A glutamate on a helix of the target, a PadR family transcriptional regulator from Eubacteriales, stood out in this site: every CDR loop of the starting nanobody reached it, as did the framework. Nearby lay a helical surface of mixed charged and aromatic side chains. No binding was measured here; all structures and outcomes were computed.

Target sequence: MTYQVTAPLLDACVLGILEKEDYYGYTLTQKVQEVIDISESTLYPVLRRLQKEGELATYDSPVQGRNRRYYRITPAGKEKLKFYKKEWKSYKEGIDRLLSGKLNVEFSFSVNINNGKGAKGNE

Starting nanobody: QLQLVESGGGLVQAGGSMRLSCAASGSTSGYRMGWHRQAPGKQRELVAAILNGATNYDDSVKGRFTISRDNTKNTVYLQMNSLKVEDTAVYYCARRDFSLFAYKDYWGQGTQVTVSS

Predicted structure:
């Protein structure tokens, strides 16, 4: 147990994995477990919730006599994921600024001097 | 405080049409807006949702119901066609605000839709 992940953030992480590639239940669980220590029993409610919300869909792929239930992100899921990517970036940048006091103290003087020049990416 | 007010419900014959409206006291743009329904003795269920032009529908209403939004009026609509008796329920407008820490839902008071055979 190293980190706690909120339900909305876990939902977004699952969608992020599925944006890259479709997975079936076992391999999807393994992908989540690379970063987050959760059980299949904890992940199953997440998948069911996302499916009921229309943010992922399932299909069967009959491969060599065995059907596997694949999960795929939907357009609604992609819009939700887009929101979470933006919110996470903003949150992370804010926290990193507070945590990096040694580096930011040095650059704080510089930023004050050229705060009219600060070109910003996304904010 | 955000308020959502549904209107347009009532009695309609099976096969008929009805449009529900949800007037919001704040922005609907950029938020997930949705319609849910609750039939007597059943759980509230998602009927339709819209976020940034992406829509999704419950399988029981696909091809019959359409969610839409008027950004200039902060109003969300549910056009219901080919109504069936099983569509009888209280219909709720909802806004879901996504955040990193929790989903926050805002609900209307609901409007009754009754489909008679």
């Amino acid at each position: 147990m190293t980190y706690q992940v909120t339900a909305p953030l876990l939902d977004a992480c699952v969608l992020g994995i599925l944006e890259k590639e479709d997975y079936y239940g076992y391999t999807l669980t393994q992908k989540v477990q690379e970063v987050i220590d959760i059980s299949e029993s904890t992940l199953y409610p997440v998948l069911r919730r996302l499916q009921k919300e229309g943010e992922l869909a399932t299909y069967d792929s009959p491969v060599q006599g065995r059907n596997r239930r694949y999960y795929r992100i939907t357009p609604a899921g992609k819009e939700k994921l887009k929101f979470y990517k933006k919110e996470w970036k903003s949150y992370k940048e804010g926290i990193d600024r507070l945590l990096s006091g040694k580096l930011n103290v040095e650059f704080s003087f510089s930023v004050n001097i050229n705060n009219g020049k600060g070109a910003k990416g996304n904010e | 405080q955000l308020q959502l007010v549904e209107s347009g419900g009532g009695l309609v014959q099976a096969g008929g049409s009805m449009r529900l409206s949800c007037a919001a006291s704040g922005s609907t743009s950029g938020y997930r807006m949705g319609w849910h329904r609750q039939a007597p003795g059943k759980q509230r269920e998602l009927v339709a949702a819209i976020l940034n032009g992406a829509t999704n529908y419950d399988d029981s209403v696909k091809g019959r119901f359409t969610i839409s939004r008027d950004n200039t009026k902060n109003t969300v609509y549910l056009q219901m066609n080919s109504l069936k008796v099983e569509d009888t329920a209280v219909y709720y407008c909802a806004r879901r605000d996504f955040s990193l820490f929790a989903y926050k839902d805002y609900w209307g008071q609901g409007t009754q839709v009754t489909v008679s055979s």

Residues were numbered sequentially along each chain, without an antibody scheme, making that glutamate Glu53. The starting nanobody served as the working design until a mutant outranked it.

The mutant p.Leu51Ile/p.Phe98Leu ranked worse. In CDR2, Ile51 lay against target Glu79 as leucine had, and binder Ala54 gained contact with target Ala76. In CDR3, Leu98 kept phenylalanine's target partners, Lys80, Phe83 and Tyr84. A branched side chain may have covered them less well than a ring, but the two mutations' effects were entangled.

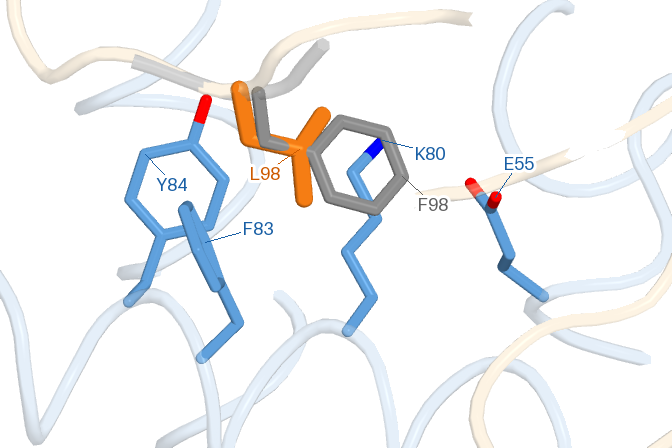
The mutation p.Phe98Leu, with the old side chain gray, the new one orange, and target Glu55, Lys80, Phe83 and Tyr84 blue. In every panel, a dashed line is a polar contact in that particular model; the discussion ignores those that don't recur across predictions.

With p.Tyr103Leu in CDR3, predicted binding was reduced. Tyrosine had rested on target Pro8 and Lys80 and hydrogen-bonded to Asp11 and Lys80. Leucine, shorter and lacking a hydroxyl, only grazed target Pro8 and Tyr84. New hydrogen bonds from binder Ser99 and the Leu100 backbone to target Glu87 apparently did not compensate.

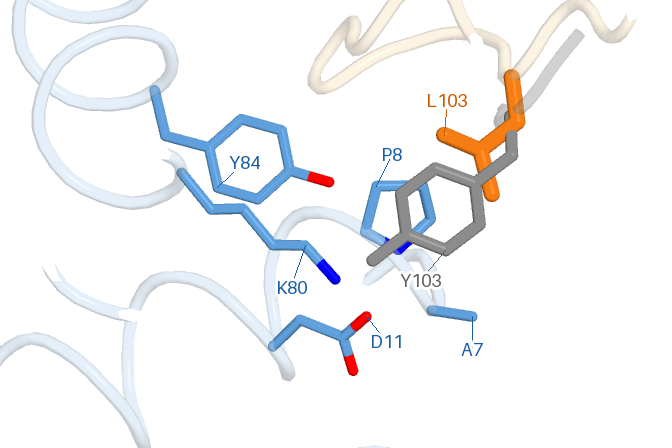
The mutation p.Tyr103Leu beside target Pro8, Asp11, Lys80 and Tyr84.

The CDR3 mutant p.Arg96Tyr was expected to be a far weaker binder. Arginine had formed a salt bridge with target Glu53, which neutral tyrosine could not reproduce. That loss was the likely cause, although the mutant could not be placed reliably on the target.

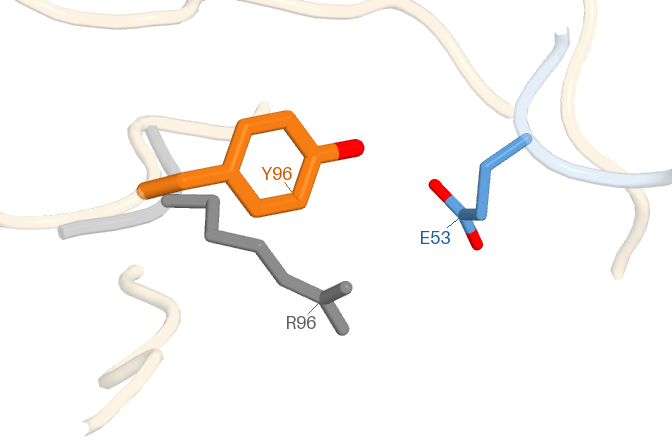
The mutation p.Arg96Tyr near target Glu53, overlaid on the earlier design's pose.

For p.Phe98Pro, predicted binding was far weaker, and no dependable pose emerged. Proline removed the aromatic ring that had met target Lys80, Phe83 and Tyr84, and its constrained backbone may also have distorted CDR3.

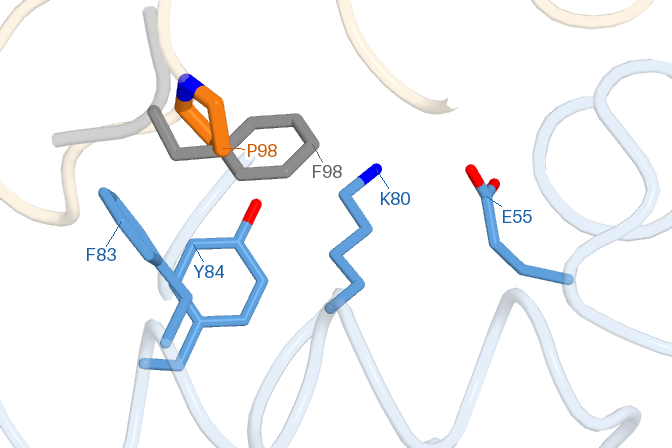
The mutation p.Phe98Pro with target Lys80, Phe83 and Tyr84.

On its own, p.Phe98Leu ranked far worse and left the binding mode uncertain. Hydrophobicity alone therefore seemed insufficient against the target's aromatic rings. The contacts did not clearly explain why the penalty had been milder alongside p.Leu51Ile.

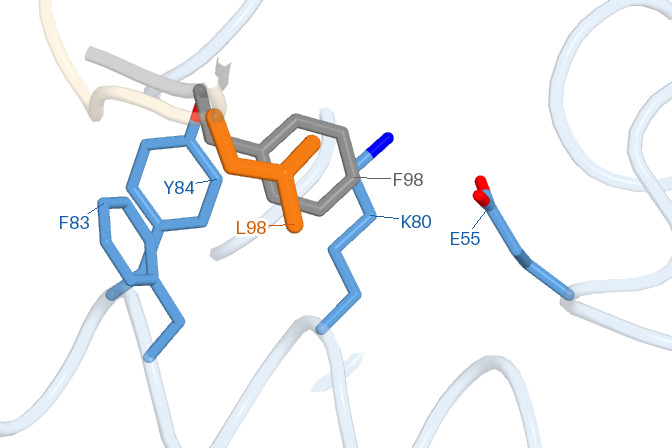
The mutation p.Phe98Leu near target Lys80, Phe83 and Tyr84, overlaid on the earlier design's pose.

The pair p.Phe98Tyr/p.Ala102Phe left predicted binding essentially unchanged and was not retained. Binder Tyr98 preserved the ring's packing and added a hydrogen bond to target Glu55, perhaps merely repaying the cost of shedding water. Further along CDR3, Phe102 only brushed target Pro8, as alanine had.

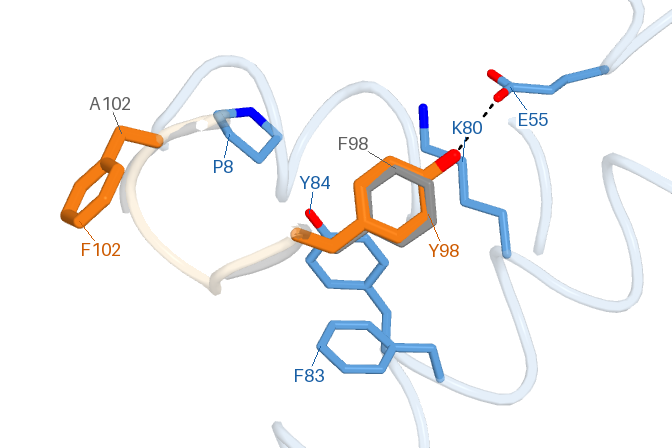
The mutations p.Phe98Tyr/p.Ala102Phe with target Pro8, Glu55, Phe83 and Tyr84.

With p.Phe98Trp/p.Phe101Met, predicted binding improved, and this mutant became the working design. Binder Trp98 kept phenylalanine's partners, extended to target Glu79 and made a backbone-to-backbone hydrogen bond with target Gly116. CDR3 position 101 exchanged target Tyr91 for Thr6. The pose shifted, bringing binder Asp97 against Gly116 while CDR2 lost some of its hold on target Glu79 and Pro75. Neither mutation could be credited from this comparison alone.

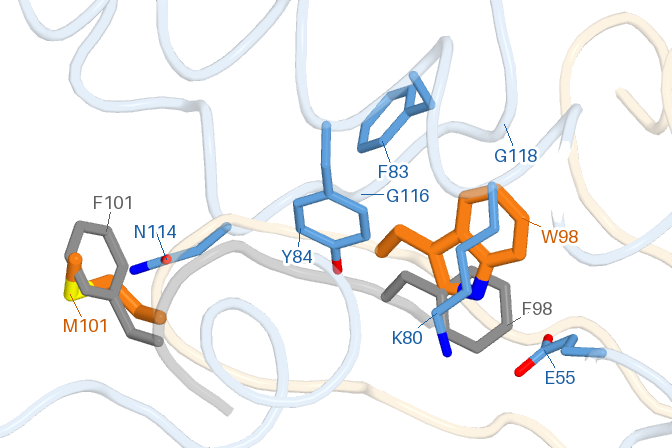
The mutations p.Phe98Trp/p.Phe101Met with target Lys80, Phe83, Tyr84 and Gly116.

The mutant p.Ala102Gln/p.Tyr103Phe ranked far worse, with no trustworthy pose. Binder Ala102 had scarcely met the target, whereas Tyr103 had hydrogen-bonded to target Asp11 and Lys80. Loss of the hydroxyl would fit the earlier leucine result, though glutamine may have contributed.

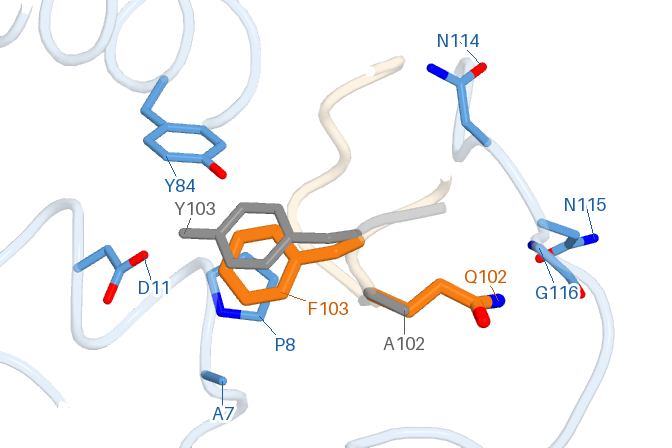
The mutations p.Ala102Gln/p.Tyr103Phe near target Pro8, Asp11 and Tyr84.

In CDR3, p.Ser99Asn/p.Leu100Gly greatly reduced predicted binding, and the complex could not be modelled with confidence. The backbones of binder Ser99 and Leu100 had hydrogen-bonded to target Tyr84 and Thr6, respectively, while the leucine side chain nestled among target Tyr84, Glu87, Trp88 and Tyr91. Glycine presumably vacated that largely aromatic patch, but asparagine could also have been costly.

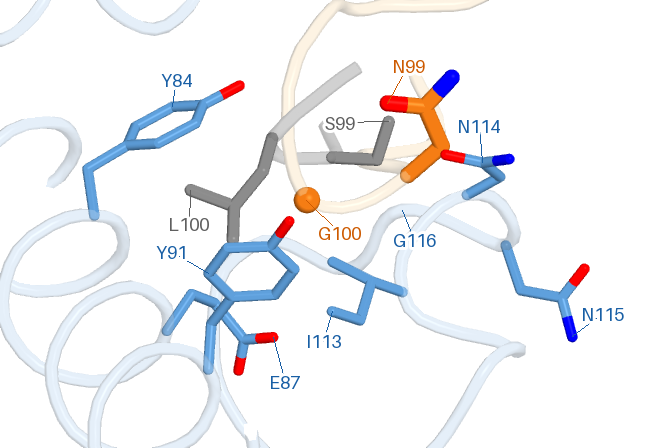
The mutations p.Ser99Asn/p.Leu100Gly near target Tyr84, Glu87 and Tyr91, overlaid on the earlier design's pose.

Repeated in the new working design, p.Arg96Tyr again ranked far worse and yielded no reliable placement. The same result in both backgrounds strengthened the inference that this position needed a positive charge facing target Glu53.

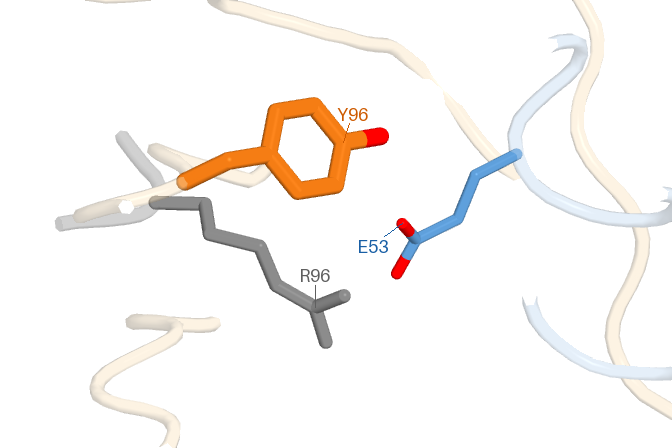
The mutation p.Arg96Tyr beside target Glu53.

The mutant p.Gly53Tyr/p.Trp98Gln was expected to be a much weaker binder, and its pose was unresolved. The binder's Gly53, in CDR2, had made no consistent target contact, though tyrosine might have strained that loop. Glutamine replaced the broad ring lying on target Glu79, Lys80, Phe83 and Tyr84 with a polar amide, a plausible cause given the other nonaromatic replacements there.

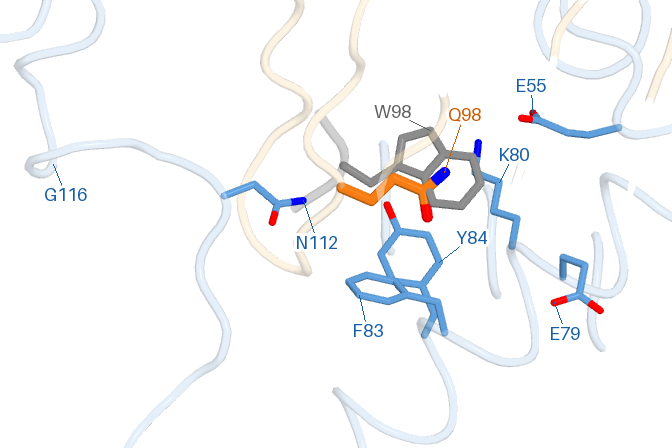
The mutation p.Trp98Gln with target Glu79, Lys80, Phe83 and Tyr84.

When p.Ser99Asn was tried alone, predicted binding was far weaker. Serine's backbone hydrogen bond to target Tyr84 disappeared, and asparagine merely skimmed target Pro8, Phe83, Tyr84 and Asn112. The pose shifted, restoring CDR2 contacts with target Glu79 but separating binder Asp97 from target Gly116. A small side chain had probably let the CDR3 backbone approach closely.

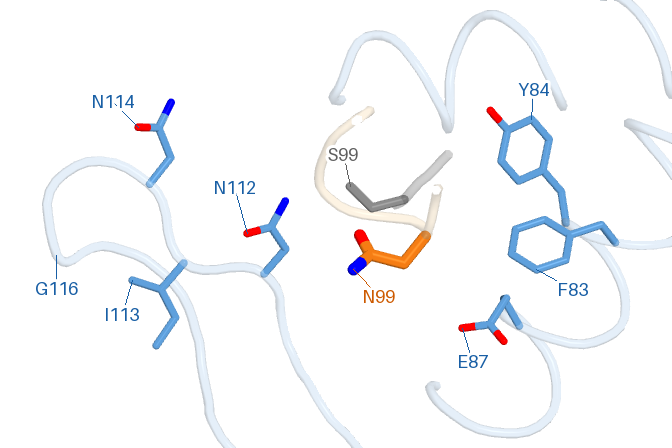
The mutation p.Ser99Asn near target Phe83, Tyr84, Glu87 and Asn112.

The CDR3 pair p.Asp97Leu/p.Leu100Gly ranked far worse and gave no credible pose. Binder Asp97 had lain against target Asn115 and Gly116, and Leu100 against the aromatic patch. Both Gly100 mutants thus fared poorly, consistent with lost packing, but each carried a second mutation.

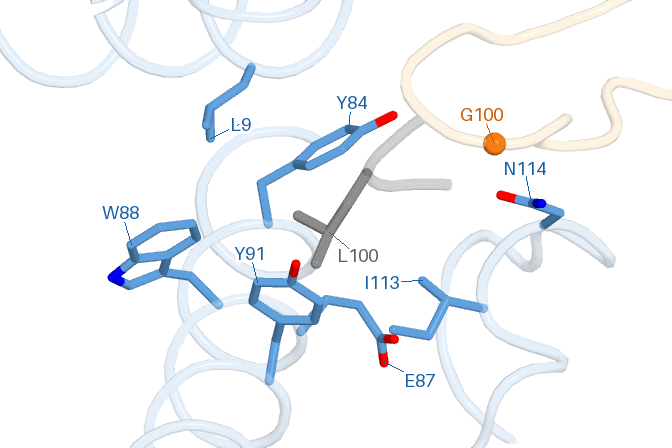
The mutation p.Leu100Gly near target Tyr84, Glu87, Trp88 and Tyr91, overlaid on the earlier design's pose.

After p.Trp98Tyr, predicted binding was about the same, so tryptophan stayed. Tyrosine still covered target Lys80, Phe83 and Tyr84 and hydrogen-bonded to Glu55. Contacts with target Gly116 were lost while binder Leu51 and Asn52 recovered target Glu79, exchanges that apparently balanced.

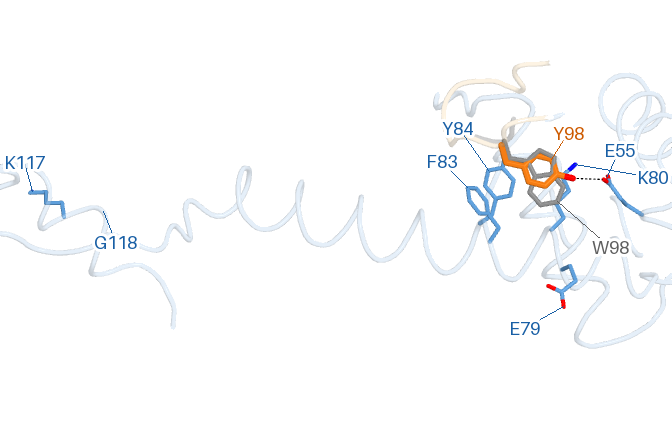
The mutation p.Trp98Tyr with target Glu55, Lys80, Phe83 and Tyr84.

The CDR2 mutation p.Asn52Asp weakened predicted binding. Asparagine had touched target Asn122 in the working design; in the mutant's shifted pose, aspartate sat close to target Glu79. Because the side chain hardly changed in size, repulsion between the carboxylates was the likely explanation.

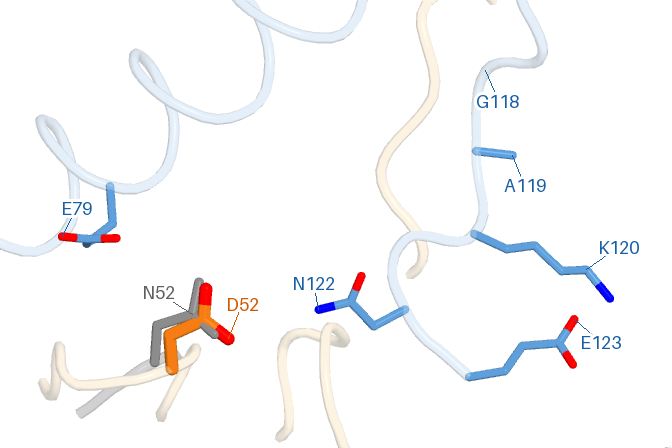
The mutation p.Asn52Asp near target Glu79, Lys120 and Asn122.

In CDR1, p.Arg32Ser ranked worse. Arginine had formed its own salt bridge with target Glu53, whereas short, neutral serine found no lasting partner. Renewed contacts from binder Leu51 and Asn52 to target Glu79 seemed unable to offset the missing charge pair.

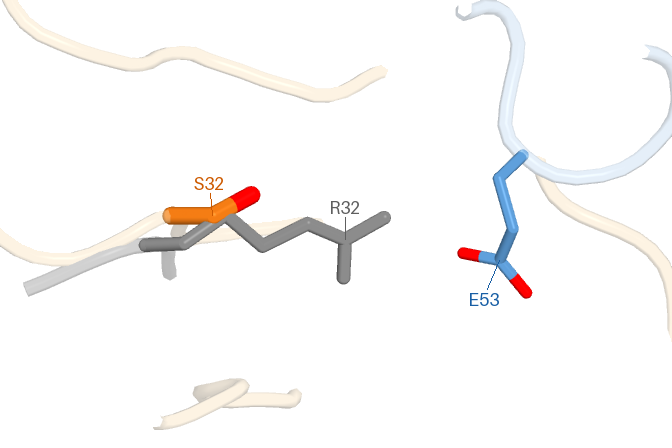
The mutation p.Arg32Ser beside target Glu53.

The reversion p.Trp98Phe was expected to be a stronger binder and became the working design, with Met101 retained. Phenylalanine held target Lys80, Phe83 and Tyr84. As the pose shifted, contacts with target Gly116 vanished, but binder Leu51 and Asn52 regained target Glu79, and binder Ala54 returned to target Pro75. The smaller ring may have let CDR2 settle better, although tyrosine had restored some of those contacts without a gain.

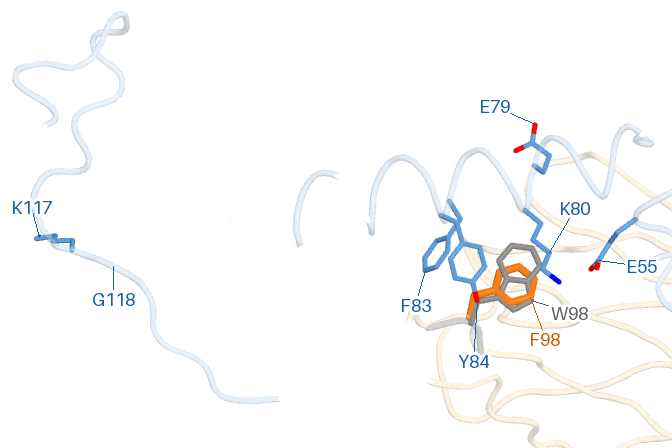
The mutation p.Trp98Phe with target Glu79, Lys80, Phe83 and Tyr84.

With p.Arg32Tyr/p.Met101Phe, predicted binding was sharply reduced, and the binder's placement became uncertain. The mutations removed both the arginine paired with target Glu53 and the methionine resting on target Thr6. Both losses probably mattered, in unknown proportions.

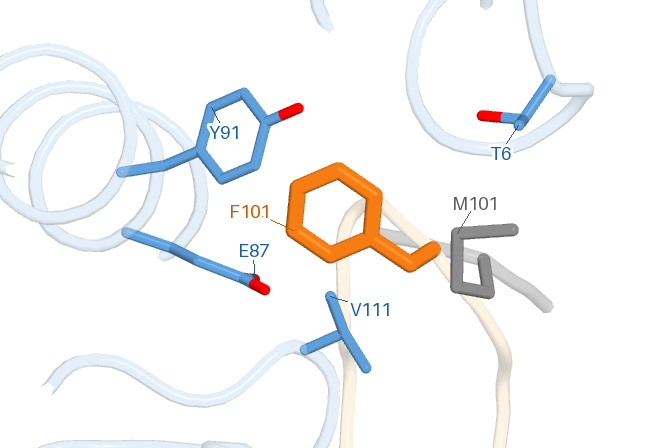
The mutation p.Met101Phe near target Thr6, Glu87 and Tyr91.

The best design overall was: QLQLVESGGGLVQAGGSMRLSCAASGSTSGYRMGWHRQAPGKQRELVAAILNGATNYDDSVKGRFTISRDNTKNTVYLQMNSLKVEDTAVYYCARRDFSLMAYKDYWGQGTQVTVSS

It differed from the start only by p.Phe101Met, yet ranked far better, with a moderately confident predicted interface. The gain thus belonged to methionine, whose flexible chain may have fitted against target Thr6 more easily than phenylalanine had against target Tyr91.

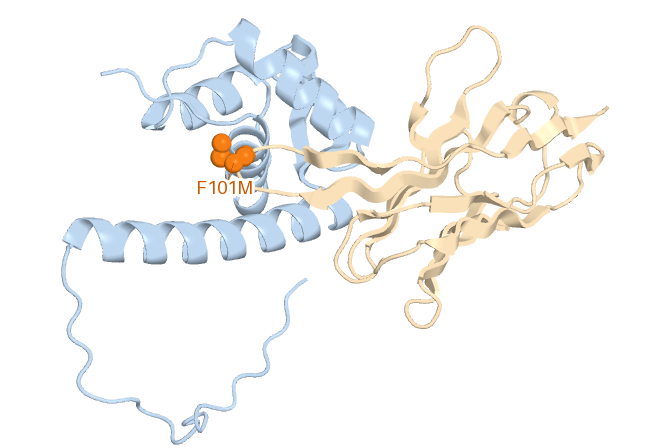
The final complex, with the target pale blue, the binder pale orange and the p.Phe101Met side chain as orange spheres.

The predictions favored a binder that met target Glu53 with Arg32 and Arg96 and covered the aromatic helix with CDR3. In that loop they favored an aromatic ring at 98, preferably phenylalanine, a small serine at 99 and methionine at 101. They also supported Tyr103, able to hydrogen-bond to target Asp11 and Lys80, and, on the evidence of double mutants only, a hydrophobic leucine at 100. In CDR2, neutral Asn52 suited target Glu79. The changes to avoid were loss of either arginine, a negative charge at 52, a nonaromatic residue at 98, the bulkier asparagine at 99, and probably glycine at 100 or loss of the hydroxyl at 103.